# Substitutions in a minibinder against a Treponema methyltransferase

The starting design was a 74-residue helical minibinder that laid its first helix across methylated-DNA--protein-cysteine methyltransferase from Treponema. Nothing was measured: all structures and effects on binding were computed.

Target sequence: MVYEYFDSPIGKILIISDNSGLKELRFIKKESITNLAEQTQDNFTKAAQICKQAKEELQKYFEGRLKQFTVQLSPEGTNFQKSVWKELCKIPYGKTLSYKQIAENLNNPKSCRAVGNANGKNPIPIIIPCHRVICTGGKLGGFSAGLDRKRFLLYLEQKECQIELIPFVDNL

Starting binder: MKGLTPFEQKMQKLLALFRILVREQDYPAKTVYKKLREKIKKEYEKAGKIDKFEIMEKEMEKDYKILEEEQKRR

Co-folded model of the target and the binder:
């Protein structure tokens, strides 16, 4: 496994990959000085290139310059979870679907609760856009990294809501 | 989220950021409030909406008091 960090405006992100693809994005607190004793230093592996690409694409995304991620993904999960996460990846930037609509797209319209559970267990938030799934009627539902982050990401993706924040957070 | 103008959505994004920085990233509430309030005020000035900034300032102060109290209890 290769590890990398990205300092986003909404928190420090741990990026985790192997040679098959990006495995996980995890928000960590700024006071969590690396609890990972060692990182792989082999910058010539595919895993290291995947982490580098993810970091570059996240930078562009938070600057409003990237609407579609291209980094290779390889999340761990059940077949059902993976089918949900693949449907999430089809939701366009700046758009939302309901949990019910996701269940319908999977041809399993009675699976709405299970879809919500799988959405909440998404190991790669932002890049697998679980924040783009909301409740019927417009309520946010849940988000593993917290509802304020979900609100932030949804508003970030609205074209006229762009504002430069990385320098602002860096200067706190 | 629905029913907000694009400018209002931008401001709500900044309020969400305020809460994230304090609650999730443990930045001092006073520091974030002071700097973010000035940034938001400048956005209202740029948009020609400074007369409406008082409403936003009251919302920010409400959040600030809650966040500051939460930090003191940690």
């Amino acid at each position: 496994m290769v590890y990398e960090y990205f300092d986003s405006p909404i928190g420090k992100i741990l990026i985790i990959s192997d040679n098959s693809g990006l495995k996980e994005l995890r928000f960590i607190k700024k006071e969590s000085i690396t609890n990972l004793a060692e990182q792989t230093q082999d910058n010539f592996t595919k895993a290291a290139q995947i982490c580098k690409q993810a970091k570059e694409e996240l930078q562009k995304y938070f600057e409003g310059r990237l609407k579609q991620f291209t980094v290779q993904l390889s999340p761990e999960g059940t077949n059902f979870q993976k089918s949900v996460w693949k449907e999430l990846c089809k939701i366009p930037y700046g758009k939302t679907l309901s949990y019910k609509q996701i269940a319908e797209n999977l041809n399993n319209p009675k699976s709405c609760r299970a879809v919500g559970n799988a959405n909440g267990k998404n190991p790669i938030p932002i890049i697998i856009p679980c924040h783009r799934v909301i409740c019927t009627g417009g309520k946010l539902g849940g988000f593993s990294a917290g509802l304020d982050r979900k609100r932030f990401l949804l508003y970030l993706e609205q074209k006229e809501c762009q504002i430069e924040l990385i320098p602002f957070v860096d200067n706190l | 989220m629905k029913g907000l103008t694009p400018f209002e959505q931008k401001m709500q994004k900044l309020l969400a950021l305020f809460r994230i920085l304090v609650r999730e990233q443990d930045y001092p509430a006073k520091t974030v409030y002071k700097k973010l309030r000035e940034k938001i005020k400048k956005e209202y000035e740029k948009a020609g909406k400074i007369d409406k900034f008082e409403i936003m300032e009251k919302e920010m102060e409400k959040d600030y008091k809650i966040l500051e109290e939460e930090q003191k209890r940690r």

Helix 1 ran along the target's Phe152, Tyr155 and the following loop, and also reached its Asp148 and Arg149. Helix 2 covered target Phe168. Each design below was made from, and compared with, the best so far, called the template.

## Lys10Arg + Lys13Met

Adding Lys10Arg + Lys13Met to helix 1 was predicted to tighten binding, and this became the template. Met13 lost lysine's hydrogen bond to the target's Cys161 backbone but kept Phe152, Tyr155 and Leu156 and reached Leu165. Arg10 left target Cys161 and Ile163, only grazing Gln162. An uncharged residue 13 plausibly suited its greasy surroundings, though neither substitution was tried alone.

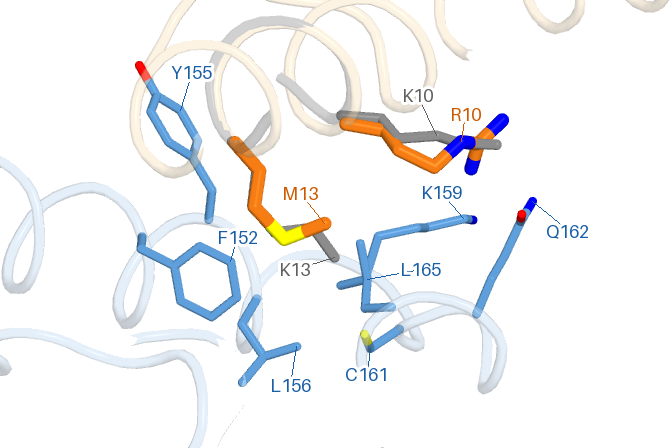
Lys10Arg + Lys13Met near target Phe152, Tyr155 and Gln162, with old side chains gray, new ones orange and target residues blue. In every panel, a dashed line is a polar contact in that particular model; some don't hold up in repeat predictions, and the text doesn't count them.

## Gln9Ala + Gln12Leu + Met13Pro

The binder was altered by Gln9Ala + Gln12Leu + Met13Pro, and its modelled grip loosened. Ala9 lost target Tyr155 and Gln158, Leu12 stayed against Tyr155, and Pro13 traded Leu156 and Leu165 for Cys161 and Ile163. Proline lacks a backbone amide hydrogen and may have strained the helix.

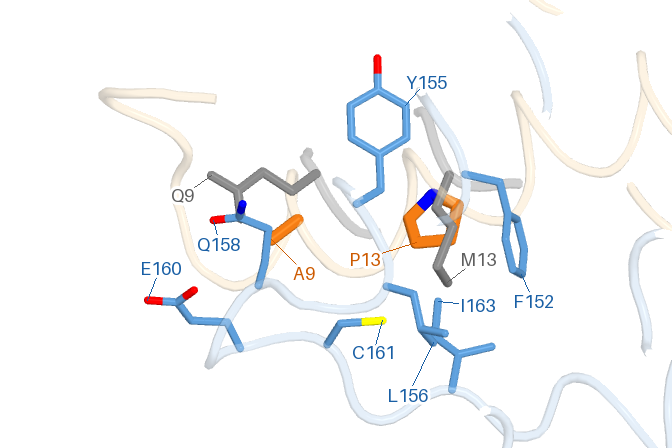
Gln9Ala + Met13Pro beside target Phe152, Tyr155 and Cys161.

## Ala16Gln + Leu17Val + Gln25Ser

Ala16Gln + Leu17Val + Gln25Ser amounted to a large predicted setback. The original residues had touched target Phe152, Val169 and Gly11. The new binder could not be placed reliably, so contacts offered no explanation.

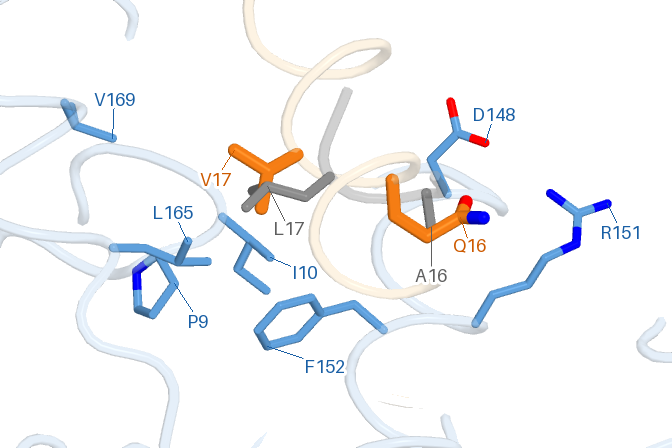
Ala16Gln + Leu17Val with target Ile10, Asp148 and Phe152.

## Leu21Ile + Tyr27Trp

The computed effect of Leu21Ile + Tyr27Trp was to weaken binding greatly. Residue 21 lost target Val169 and Leu172, while loop residue 27 moved from target Leu172 to Ile10 and Gly11. The whole binder shifted, suggesting that the new shapes fitted the original arrangement poorly.

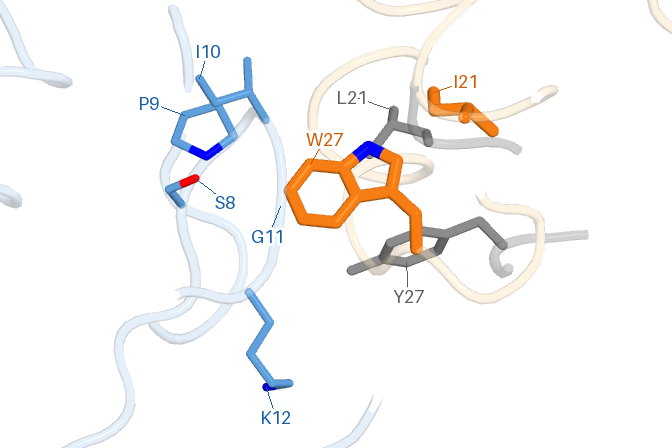
Leu21Ile + Tyr27Trp near target Ile10 and Gly11, with the old binder overlaid on the new pose.

## Met1Leu + Gln9Met

Carrying Met1Leu + Gln9Met, the binder was expected to attach more firmly, and it became the template. N-terminal Leu1 kept target Leu154 and Tyr155. Met9 kept target Tyr155 and Gln158 and added Cys161, perhaps because a flexible, nonpolar chain fitted well between them.

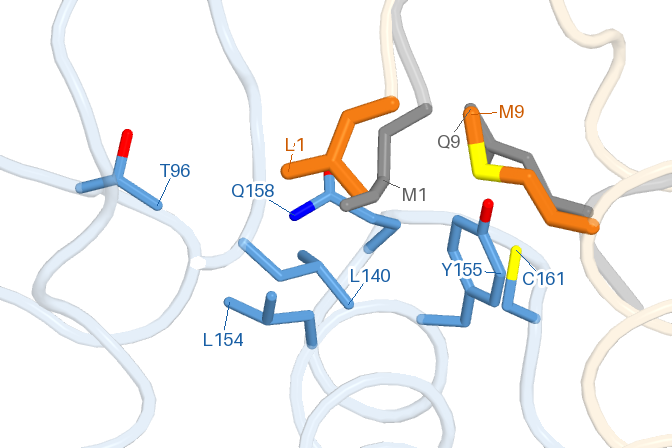
Met1Leu + Gln9Met around target Leu154, Tyr155 and Cys161.

## Leu1Met + Ala16His

Adding Leu1Met + Ala16His made little predicted difference, so the template stayed. Met1 picked up target Gln158. His16 hydrogen-bonded to target Asp148, which alanine had merely touched, and reached Arg151 and Tyr155. The cost of stripping water from polar groups may have offset these gains.

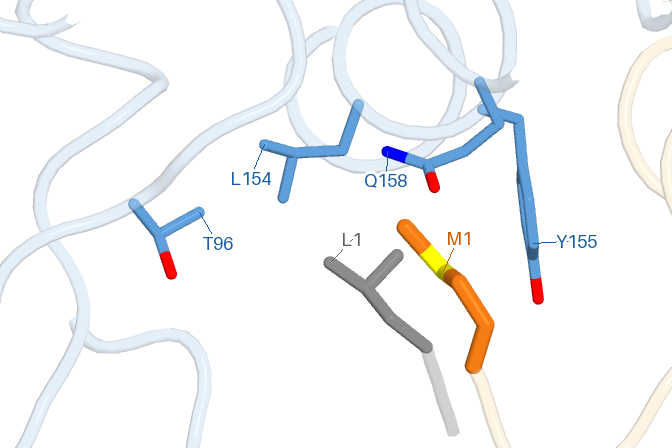
Leu1Met beside target Leu154, Tyr155 and Gln158.

## Pro6Phe + Arg19His

Helix 1 was altered by Pro6Phe + Arg19His, and the computed grip loosened sharply. Residue 6 moved from target Glu160 to Lys159. His19 replaced the salt bridge to target Asp148 with a hydrogen bond, and the shorter, mostly neutral histidine was probably a poorer partner for that carboxylate.

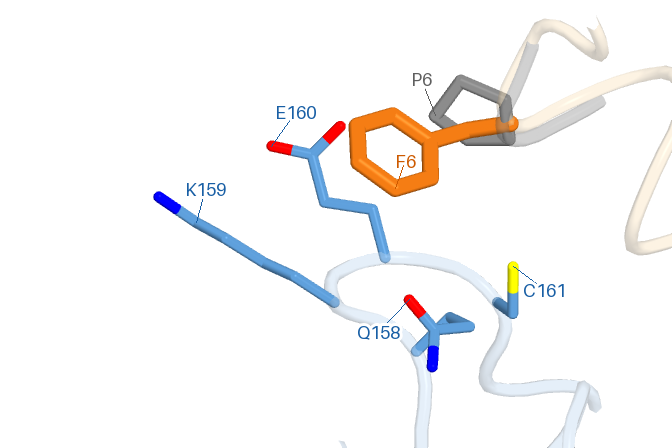
Pro6Phe near target Lys159 and Glu160.

## Arg19Val + Leu36Asp

The prediction for Arg19Val + Leu36Asp was a major setback, with no dependable binding pose. Valine could not replace arginine's salt bridge to target Asp148, and aspartate put a charge where Leu36 had met target Phe168. Either could have been responsible.

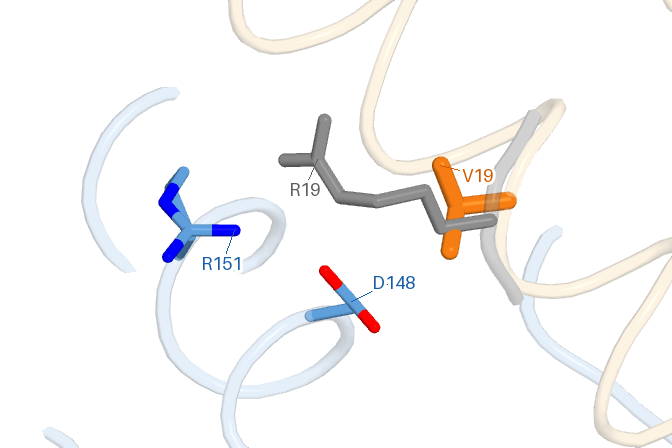
Arg19Val with target Asp148 and Arg151.

## Pro6Asn + Gln25Val

Pro6Asn + Gln25Val left modelled binding about as it was and was not kept. Asn6 only brushed target Glu160, which proline had rested against. Val25 lost the hydrogen bond to the target's Lys12 backbone. New contacts from binder Leu17 and Ile20 to target Phe152 may have compensated.

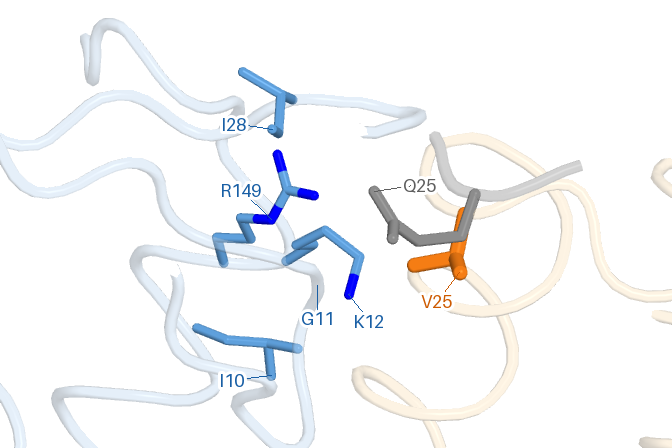
Gln25Val beside target Ile10, Gly11 and Lys12.

## Leu1Phe + Ala16Lys

With Leu1Phe + Ala16Lys, the binder was predicted to attach far less firmly. Phe1 kept leucine's partners and added target Gln158. Lys16 still touched target Asp148 but brought a positive charge close to Arg151, making repulsion a plausible cause.

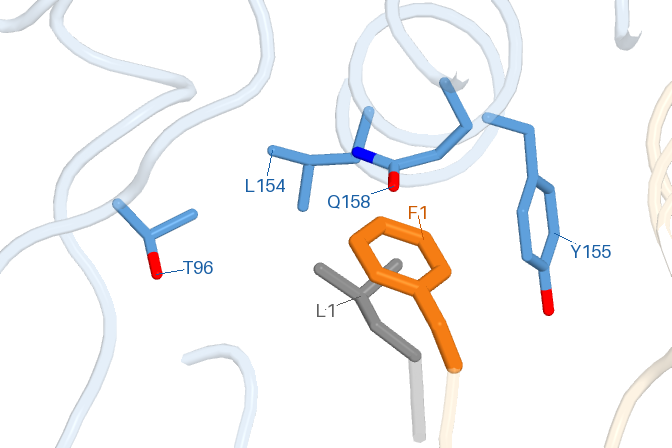
Leu1Phe near target Leu154, Tyr155 and Gln158.

## Met9Ala + Leu17Lys + Glu24Lys

Introducing Met9Ala + Leu17Lys + Glu24Lys made computed binding much weaker. Ala9 lost target Gln158 and Cys161, and Lys17 left the target's hydrophobic Ile10 and Leu165 for Pro9. Residue 24 remained against target Arg149 with its charge reversed. All three looked chemically unfavorable.

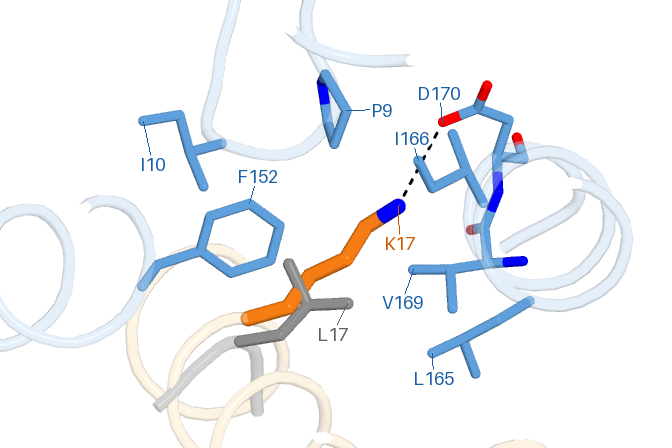
Leu17Lys among target Pro9, Ile10 and Leu165.

## Glu24Asp + Glu45Ile + Asp63Met

The binder received Glu24Asp + Glu45Ile + Asp63Met. Its predicted grip tightened, making this the template. Glu24 had simply leaned on target Arg149, whereas the shorter Asp24 formed a salt bridge with it, plus a backbone hydrogen bond to target Lys29. Residues 45 (helix 2) and 63 (helix 3) had no lasting target contact before or after, but could have contributed indirectly.

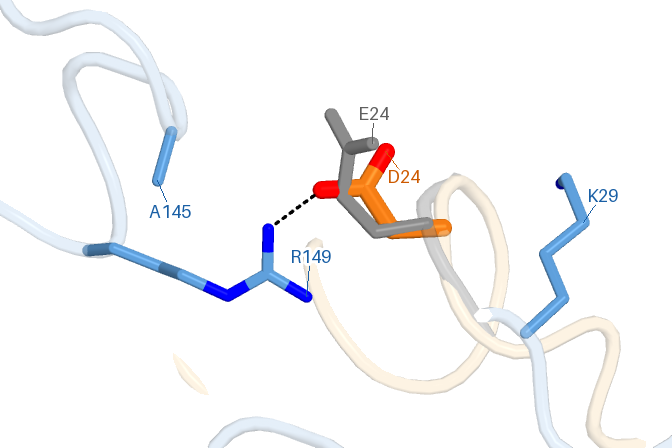
Glu24Asp with target Lys29 and Arg149.

## Leu1Met + Arg10Tyr

Leu1Met + Arg10Tyr came out as a predicted setback. Residue 1 kept its partners. In this template, Arg10 hydrogen-bonded to the target's Glu160 backbone and lay against Cys161 and Ile163. Tyr10 touched only target Lys159, probably weakening the hold on that loop.

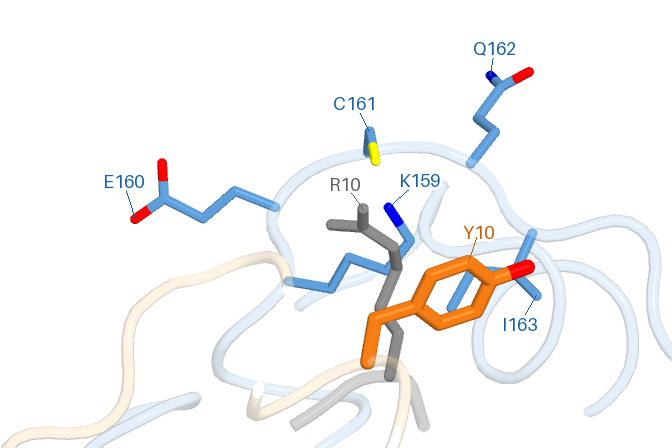
Arg10Tyr along the target loop from Lys159 to Ile163.

## Met9Asn + Gln25Tyr

What Met9Asn + Gln25Tyr did to modelled binding was weaken it severely. The short, polar Asn9 kept only target Tyr155. Tyr25 exchanged a hydrogen bond to the target's Lys12 backbone for one to Arg149, while binder Asp24 lost its bond to target Lys29. Both sites may have suffered.

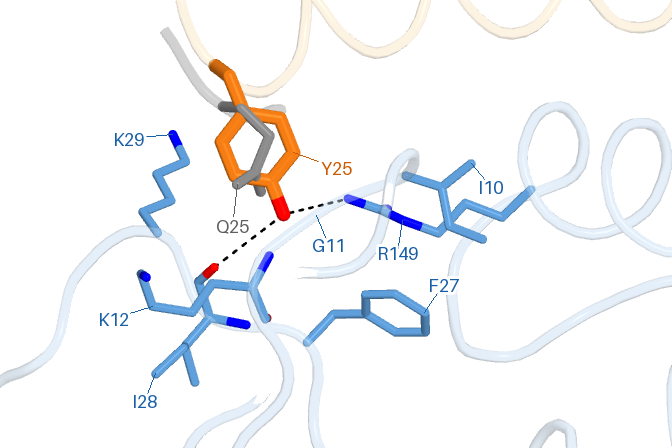
Gln25Tyr near target Ile28, Lys29 and Arg149.

## Met9Phe + Asp26Leu

Bearing Met9Phe + Asp26Leu, the binder was expected to hold less firmly. The stiffer Phe9 retained target Tyr155 and Gln158 but missed Cys161. In the loop after helix 1, Leu26 gave up aspartate's salt bridge to target Lys29, a likely further cost.

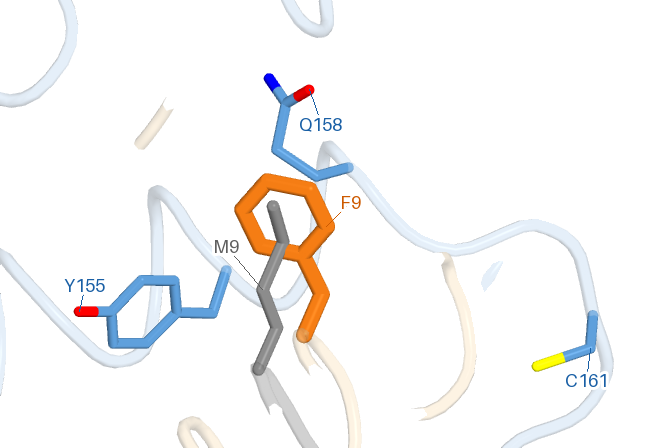
Met9Phe beside target Tyr155, Gln158 and Cys161.

## Leu1Ile + Met13Tyr + Ala16His

Adding Leu1Ile + Met13Tyr + Ala16His was predicted to make binding far weaker. Ile1 lost target Leu154, His16 again hydrogen-bonded to Asp148, and Tyr13 added Cys161 and Leu165. Since His16 had been tolerated earlier, tyrosine's bulk or poorer N-terminal packing seemed likelier causes.

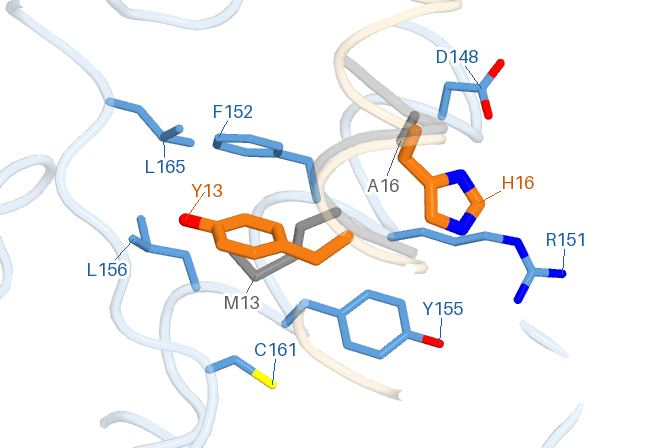
Met13Tyr + Ala16His near target Asp148, Phe152 and Tyr155.

## Met13Ile + Asp24Gln

The template was altered by Met13Ile + Asp24Gln, and its computed grip loosened greatly. Branched Ile13 no longer reached target Leu156, and neutral Gln24 lost both the salt bridge to target Arg149 and the bond to Lys29. Reach and charge may both have mattered.

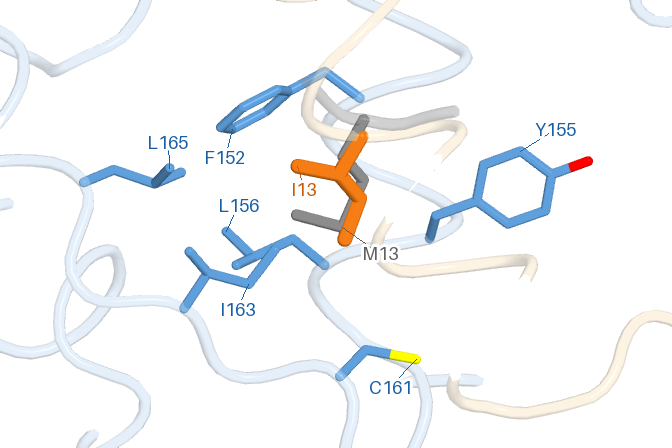
Met13Ile among target Phe152, Leu156 and Ile163.

## Lys39Leu + Lys62Glu

Lys39Leu + Lys62Glu was a neutral change in the prediction and was not kept. In helix 2, Leu39 retained target Phe168 but lost Leu165 and the hydrogen bond to the Glu164 backbone, suggesting these were dispensable. Residue 62, in helix 3, made no persistent contact either way.

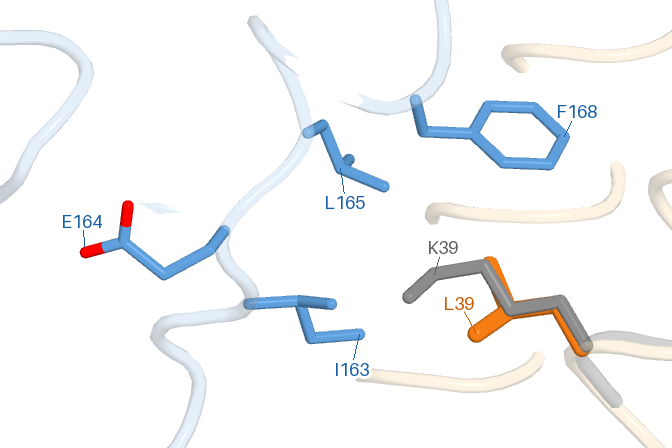
Lys39Leu beside target Glu164, Leu165 and Phe168.

## The final design and what the target wants

The best design combined Met1Leu + Gln9Met + Lys10Arg + Lys13Met + Glu24Asp + Glu45Ile + Asp63Met. It was predicted to bind far better than the start, with a confidently modelled interface.

Final binder: LKGLTPFEMRMQMLLALFRILVRDQDYPAKTVYKKLREKIKKEYIKAGKIDKFEIMEKEMEKMYKILEEEQKRR

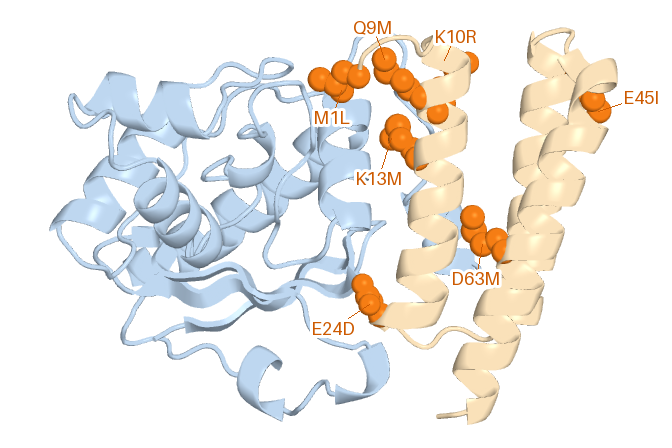
The final complex, with the target pale blue, the binder pale orange and substituted side chains as orange spheres.

Because substitutions always came in groups, preferences at single positions are inferences. The predictions favored flexible, nonpolar methionines at binder positions 9 and 13 around target Tyr155, with Leu17 against target Ile10 and Leu165, and Leu36 against target Phe168. Around this packing, they favored matched charges: binder Arg19, Asp24 and Asp26 opposite target Asp148, Arg149 and Lys29, respectively, with binder Arg10 holding the target's Glu160 backbone.

Binder positions 6, 25 and 39 tolerated some change. The predictions disfavored designs with proline, isoleucine or tyrosine at 13, short or aromatic residues at 9, charges at 17 or 36, or lysines facing the target's arginines. Extra contacts alone did not reliably improve predicted binding.